Substitutions in an antibody Fv modelled against ribosomal protein bS18

The target is small ribosomal subunit protein bS18 from the PVC group: MSTKGKSSRGKARRRGLRIAEQLGEIDYRDVELLKKFTTESGKILPQRITGVTAKQQRQIKRAIRRARVMGLLP

The starting Fv, numbered sequentially along each chain, is: VH: QVQLVQSGAEVKKPGSSVKVSCKASGGSVRHSLISWVRQAPGQGLEWMGGIIFVLGVPNYAQKFQGRVTITADESTSTAYMELSSLRSEDTAVYYCARIDLNNPRGWGGNDVWGQGTLVTVSS VL: AIRMTQSPSSVSASVGDRVTITCRASQGIDDYLAWYQQKPGRAPKLLISTASNLQSGVPSRFSGGGSGRGFTLTISSLQLEDFATYYCQQAYNFLLTFGQGTKVEIK

A model of the two together, with the target as the first chain:
Amino acid sequence: MSTKGKSSRGKARRRGLRIAEQLGEIDYRDVELLKKFTTESGKILPQRITGVTAKQQRQIKRAIRRARVMGLLP
Amino acid sequence: QVQLVQSGAEVKKPGSSVKVSCKASGGSVRHSLISWVRQAPGQGLEWMGGIIFVLGVPNYAQKFQGRVTITADESTSTAYMELSSLRSEDTAVYYCARIDLNNPRGWGGNDVWGQGTLVTVSS
Amino acid sequence: AIRMTQSPSSVSASVGDRVTITCRASQGIDDYLAWYQQKPGRAPKLLISTASNLQSGVPSRFSGGGSGRGFTLTISSLQLEDFATYYCQQAYNFLLTFGQGTKVEIK
Repeated sequence: MSTKGKSSRGKARRRGLRIAEQLGEIDYRDVELLKKFTTESGKILPQRITGVTAKQQRQIKRAIRRARVMGLLP
Repeated sequence: QVQLVQSGAEVKKPGSSVKVSCKASGGSVRHSLISWVRQAPGQGLEWMGGIIFVLGVPNYAQKFQGRVTITADESTSTAYMELSSLRSEDTAVYYCARIDLNNPRGWGGNDVWGQGTLVTVSS
Repeated sequence: AIRMTQSPSSVSASVGDRVTITCRASQGIDDYLAWYQQKPGRAPKLLISTASNLQSGVPSRFSGGGSGRGFTLTISSLQLEDFATYYCQQAYNFLLTFGQGTKVEIK
């Protein structure tokens, strides 16, 4: 369910965009980006906390797995 | 043992803004969710918003959307909450609190709290 | 946002009584629920995380249970230092809403 009504549309511009709105293409080689989505122990932060889309979460998981296989992440 | 120390009490006039700081020491807060929680006199706890430190992107309760701005400065380990267009009903103690996202049992509760900052809004 | 409803709003009890506080979520939150104790003039103190995980230093008379939408905090034998207000909070998503609180008072 995307949104319920448009009671406040356009007013009070959404300052400090949510990560989902800032996140572009997810590249497994961008180690600094991928590290932001893991804990120190390597657990991937859940979507419900980060606020990324389900598609973005799958892309993050795939990129992290690939980066680990390639030796870019532990 | 992370500690959170907040800026001091403030007295404000209606229509003005207040910015409260929350400085972390004694450990890393990079993988922490820092929340701002307020409590009006005699009332319950009200979550205003928070920020995941490393991501630097906040989320806000609908009630405060448009009036609250939460930021984090990683270089000083300090989070900030600014509340604008103050009204008398904004008189409250404002707390910062931390959830450790490295907790292996998932997202625990807020295990560390600041001492609170009293903001009084009066004419 | 996920609404958290506590009951009762207050309870009058004596030392030694068993006290049970309930917290209901407007949607399923698995076990991502925390319980706090707050005394007047003090910041809240985390008692229980993830519905049932007792925090270090919290007396064993405190216990938590439940999952999904219904949760309980139980004090098996109330002590003098337990007279306080208790809050639940969901930690399921990034809108960390609190219940309205339950004040435990001396009878």

All structures and outcomes here come from computation rather than measurement.

With heavy-chain Val54Tyr, Pro58Leu, Asn102Gln and Trp107Phe, predicted engagement of the target wanes sharply. In the parent sequence, Val54 rests on target Lys36, Asn102 hydrogen-bonds to the backbone of target Glu40, and Trp107 covers target Pro46. The mutant has no reliable pose, and the blame cannot be apportioned.

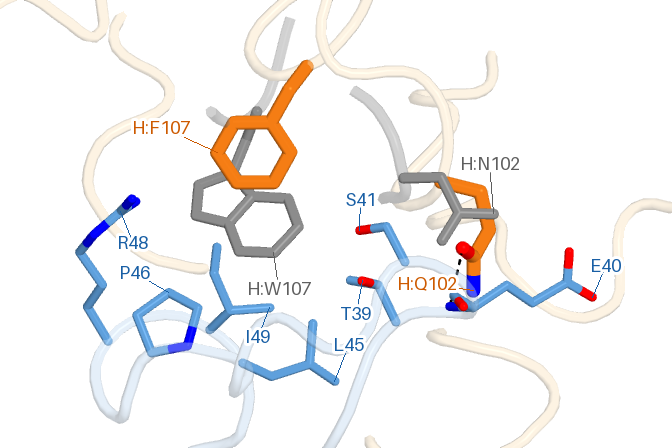
Heavy-chain Asn102Gln and Trp107Phe near target Glu40 and Pro46, with old side chains gray, new ones orange and target residues blue. In every panel, a dashed line is a polar contact in that particular model; the text goes by what most predictions agree on, which may be fewer bonds.

For heavy-chain Ser28Gly and Ile52Glu with light-chain Tyr32Leu and Tyr92Asn, the prediction is much weaker binding, with no settled pose. Both tyrosines originally lie against target Arg48, and Ile52 against target Ile49. Removing the rings and placing a charge beside a hydrophobic residue are both plausible costs.

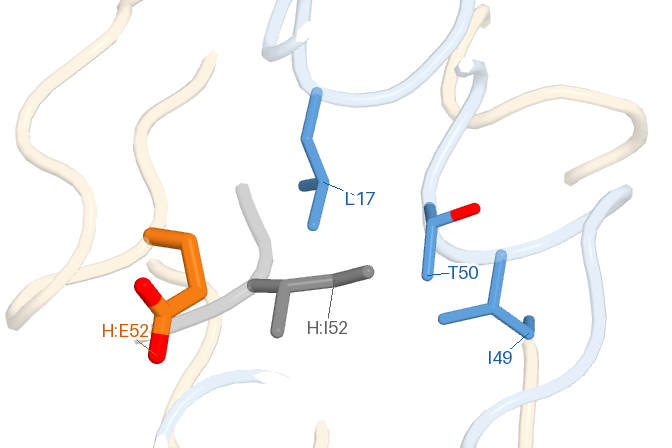
Heavy-chain Ile52Glu beside target Leu17, Ile49 and Thr50.

The heavy-chain Trp107Phe mutant, modelled alone, seems no different as a binder. The smaller ring in CDR-H3 trades target Pro46 for Ile49, one nonpolar surface for another. This substitution by itself therefore does not explain the first mutant's loss. The parent sequence keeps tryptophan.

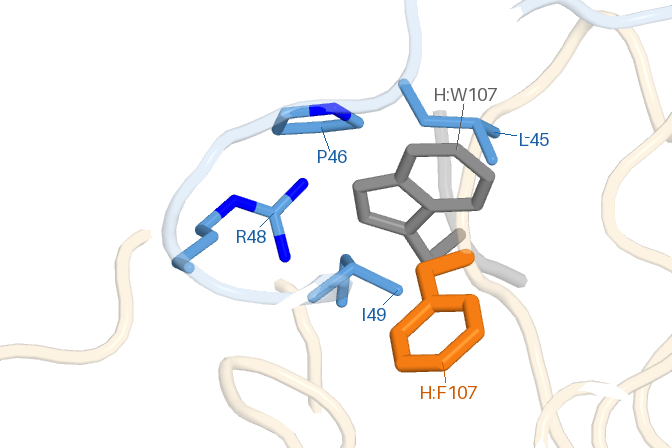
Heavy-chain Trp107Phe among target Leu45, Pro46, Arg48 and Ile49.

For heavy-chain His31Glu, predicted affinity falls. The CDR-H1 histidine hydrogen-bonds to the backbone of target Thr38 and leans on Thr39, whereas the mutant cannot be placed with confidence. A carboxylate cannot donate a hydrogen bond to a backbone carbonyl, and it may also be repelled by target Glu40.

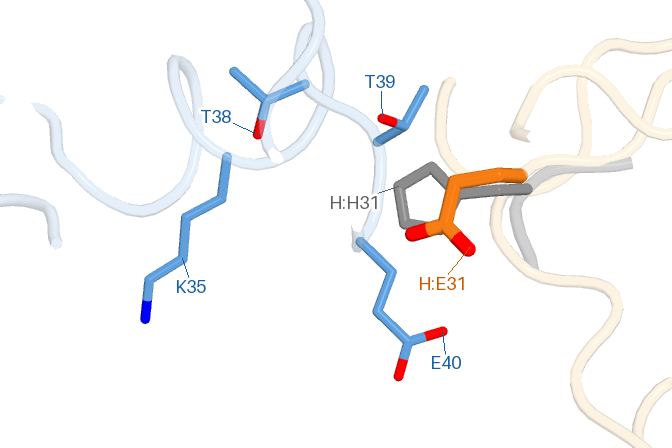
Heavy-chain His31Glu near target Lys35, Thr38, Thr39 and Glu40.

Heavy-chain Ser28Ile gives predicted parity and is not retained. Serine and isoleucine alike only graze target Glu40, so added hydrophobic bulk at this edge of CDR-H1 apparently finds little to bury.

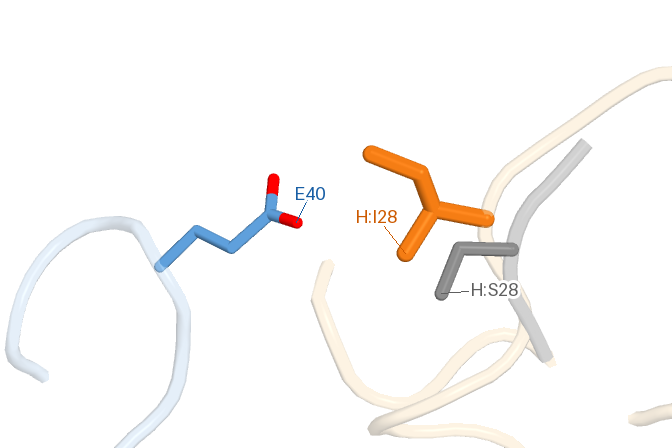
Heavy-chain Ser28Ile beside target Glu40.

With heavy-chain Ile52Thr, modelled engagement weakens and the pose becomes uncertain. Threonine keeps the branched shape of this CDR-H2 residue but is shorter and carries a hydroxyl, which probably makes it a poorer neighbour for target Ile49.

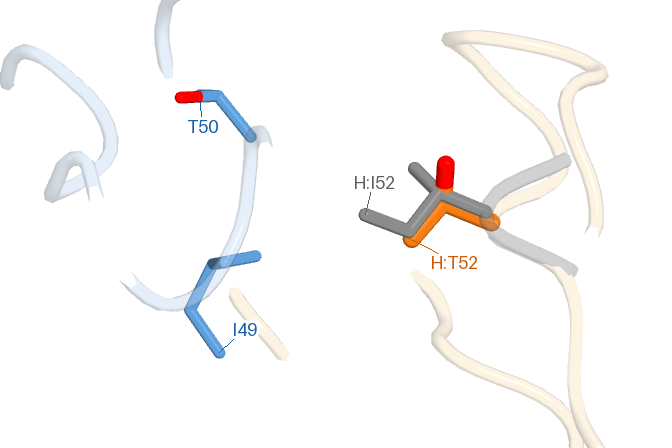
Heavy-chain Ile52Thr beside target Ile49 and Thr50.

Heavy-chain Leu55Gln, Leu101Arg and Asn102Asp with light-chain Tyr92Trp are predicted to reduce binding greatly, leaving no dependable pose. In the parent sequence, Leu55 nestles against target Lys36, Phe37 and Thr50, and Leu101 against target Leu45. Making both leucines polar may spoil this packing, although the other substitutions also alter residues that touch the target.

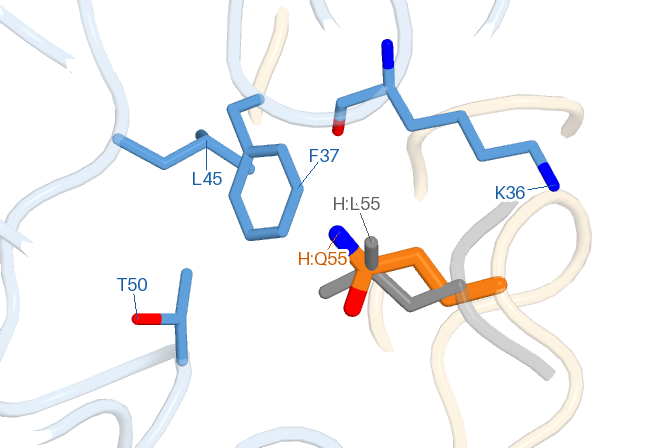
Heavy-chain Leu55Gln, overlaid on the parent pose, near target Lys36, Phe37, Leu45 and Thr50.

The light-chain Tyr92Phe mutant appears, as modelled, to bind about as well as the parent sequence, which stands. This CDR-L3 residue hydrogen-bonds to target Arg48 through its backbone, so both that bond and the packing survive removal of the hydroxyl. A new bond from the light-chain Ala91 backbone to the same arginine brings no evident benefit.

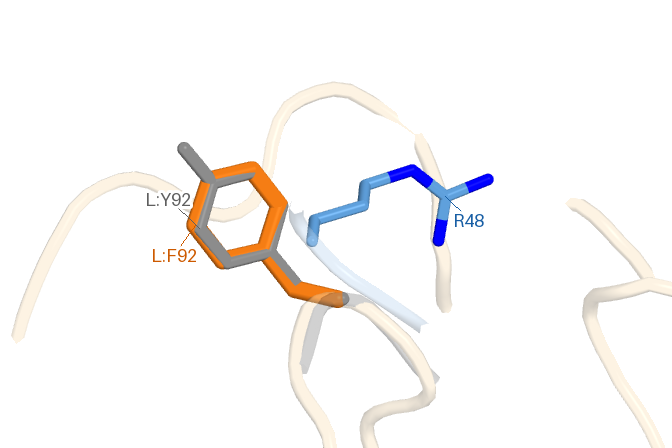
Light-chain Tyr92Phe at target Arg48, with the parent overlaid on the mutant pose.

For heavy-chain Val54Glu, computed affinity drops. Glutamate might seem a natural partner for target Lys36, yet the mutant yields no trustworthy pose. Valine probably serves by covering the hydrocarbon stem of the lysine, a role that suits a carboxylate poorly.

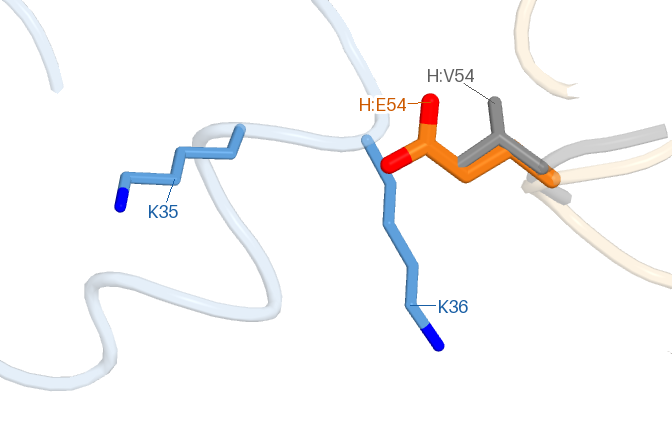
Heavy-chain Val54Glu beside target Lys35 and Lys36.

Heavy-chain Leu55Phe brings a predicted gain, and the mutant becomes the parent sequence. The CDR-H2 ring keeps leucine's contacts with target Lys36 and Phe37 and reaches Ile19 and Leu45 in place of Thr50, suggesting that a larger side chain fills this hydrophobic patch better. Elsewhere, heavy-chain His31 gains a hydrogen bond to the target Lys36 backbone, light-chain Ala91 bonds to target Arg48, and heavy-chain Ile52 draws away from target Ile49.

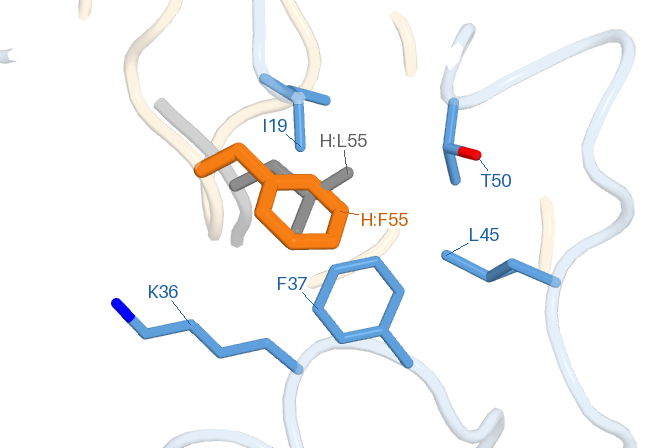
Heavy-chain Leu55Phe among target Ile19, Lys36, Phe37, Leu45 and Thr50.

With light-chain Tyr32Phe, predicted engagement persists essentially unchanged, and tyrosine stays. The CDR-L1 residue loses its hydrogen bond to target Arg48 but still lies against it. The hydroxyl thus seems dispensable while an aromatic face remains beside the arginine.

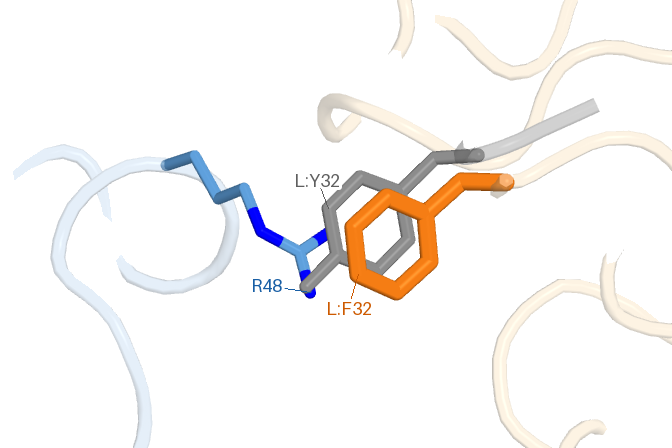
Light-chain Tyr32Phe beside target Arg48.

For heavy-chain Val57Lys, the prediction is reduced binding. Valine in CDR-H2 sits against target Arg18 and Ile19, whereas lysine leaves both for Gln22. The likely costs are lost nonpolar packing and a positive charge brought near the arginine.

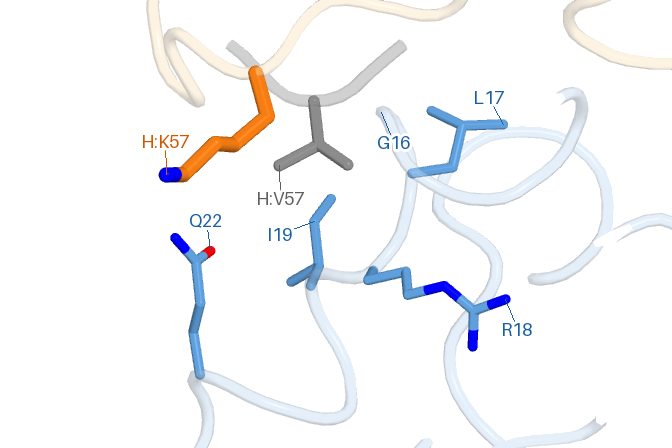
Heavy-chain Val57Lys near target Arg18, Ile19 and Gln22.

The mutant combining heavy-chain Arg30Gln, Pro58Glu and Trp107Leu with light-chain Tyr32Arg is modelled as a far weaker binder, without a credible pose. Arg30 and Pro58 only brush the target to begin with. The other substitutions remove the ring over target Pro46 and set an arginine against target Arg48, making them likelier, though unproven, causes.

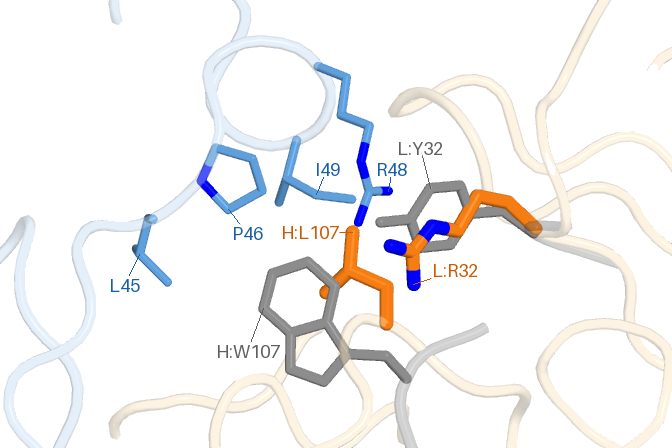
Heavy-chain Trp107Leu and light-chain Tyr32Arg, overlaid on the parent pose, near target Pro46 and Arg48.

For heavy-chain Ile52Phe, Phe55Ser and Asn102His with light-chain Tyr32Lys, predicted affinity falls steeply and no clear pose emerges. Serine cannot span the patch around target Phe37, histidine may disturb the bond to the target Glu40 backbone, and lysine brings like charge to target Arg48. Their separate effects are unknown.

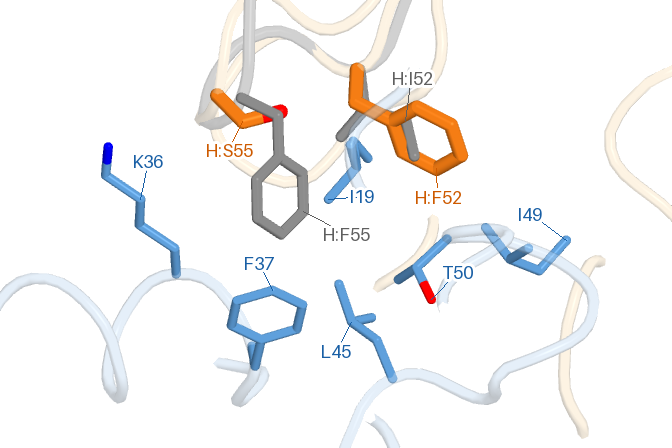
Heavy-chain Phe55Ser and Ile52Phe, overlaid on the parent pose, near target Ile19, Phe37 and Ile49.

Heavy-chain Ser28Lys leaves predicted affinity level and is not carried forward. Lysine forms a salt bridge with target Glu40, which serine only skims. At the rim of an interface, water and the cost of ordering a long side chain can cancel such a pairing, as may happen here.

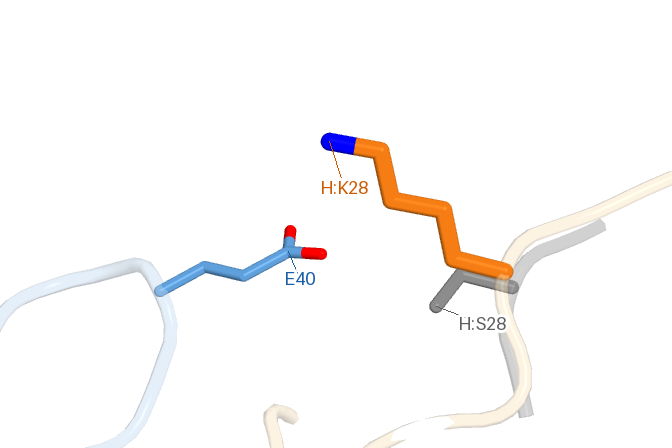
Heavy-chain Ser28Lys beside target Glu40.

With heavy-chain His31Arg, Pro58Gly and Ile99Arg and light-chain Leu96Thr, predicted engagement intensifies greatly, and all are kept. Arg31 donates hydrogen bonds to the backbone of target Lys35 and Thr38, where histidine reached Lys36 and Thr38, and it lies along Thr38 and Thr39. The Gly58 backbone bonds to target Arg18, perhaps because removing proline frees the loop, while heavy-chain Asn59 meets target Leu17 and the Arg18 backbone. Heavy-chain Asn102 adds a bond to the target Glu40 side chain.

Arg99 only just reaches target Ile49, and Thr96 makes no lasting contact. Heavy-chain Phe55 and Leu101 release target Leu45, and the light-chain Ala91 bond disappears. No single substitution can be credited with the gain.

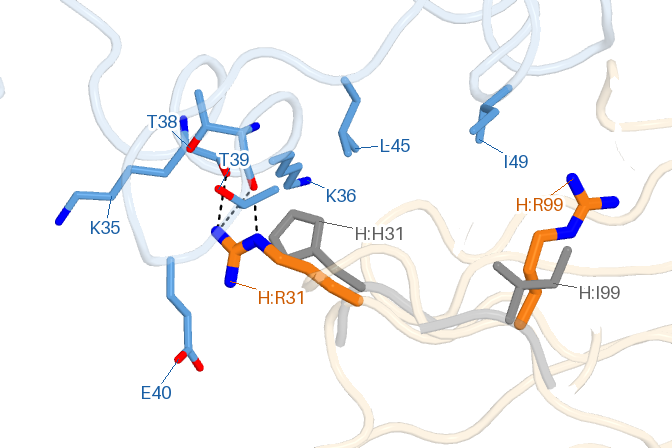
Heavy-chain His31Arg and Ile99Arg near target Lys35, Thr38, Thr39 and Ile49.

This mutant, which also carries heavy-chain Leu55Phe, is the best overall, with a confidently modelled interface and far stronger predicted binding than the starting Fv: VH: QVQLVQSGAEVKKPGSSVKVSCKASGGSVRRSLISWVRQAPGQGLEWMGGIIFVFGVGNYAQKFQGRVTITADESTSTAYMELSSLRSEDTAVYYCARRDLNNPRGWGGNDVWGQGTLVTVSS VL: AIRMTQSPSSVSASVGDRVTITCRASQGIDDYLAWYQQKPGRAPKLLISTASNLQSGVPSRFSGGGSGRGFTLTISSLQLEDFATYYCQQAYNFLTTFGQGTKVEIK

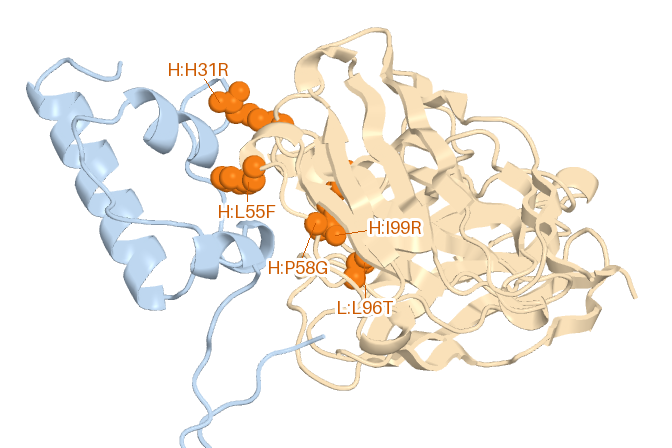
The final complex, with the target pale blue, the binder pale orange and side chains that differ from the start as orange spheres.

The predictions favor a nonpolar CDR-H2 face: phenylalanine at heavy-chain 55 against target Ile19, Lys36 and Phe37, supported by isoleucine at 52 and valines at 54 and 57. They favor a hydrogen-bond donor at heavy-chain 31 for the target backbone around Thr38, and the best design pairs arginine there with glycine at 58, beside target Arg18, and asparagine at 102, on target Glu40. Aromatic rings suit heavy-chain 107, near target Pro46 and Ile49, and light-chain 32 and 92, around target Arg48, where either hydroxyl can be spared.

They disfavor glutamate at heavy-chain 31 or 54, threonine at 52 and lysine at 57. Positive charge at light-chain 32 is suspect, though seen only in combinations, and neither isoleucine nor lysine at heavy-chain 28 offers a predicted advantage.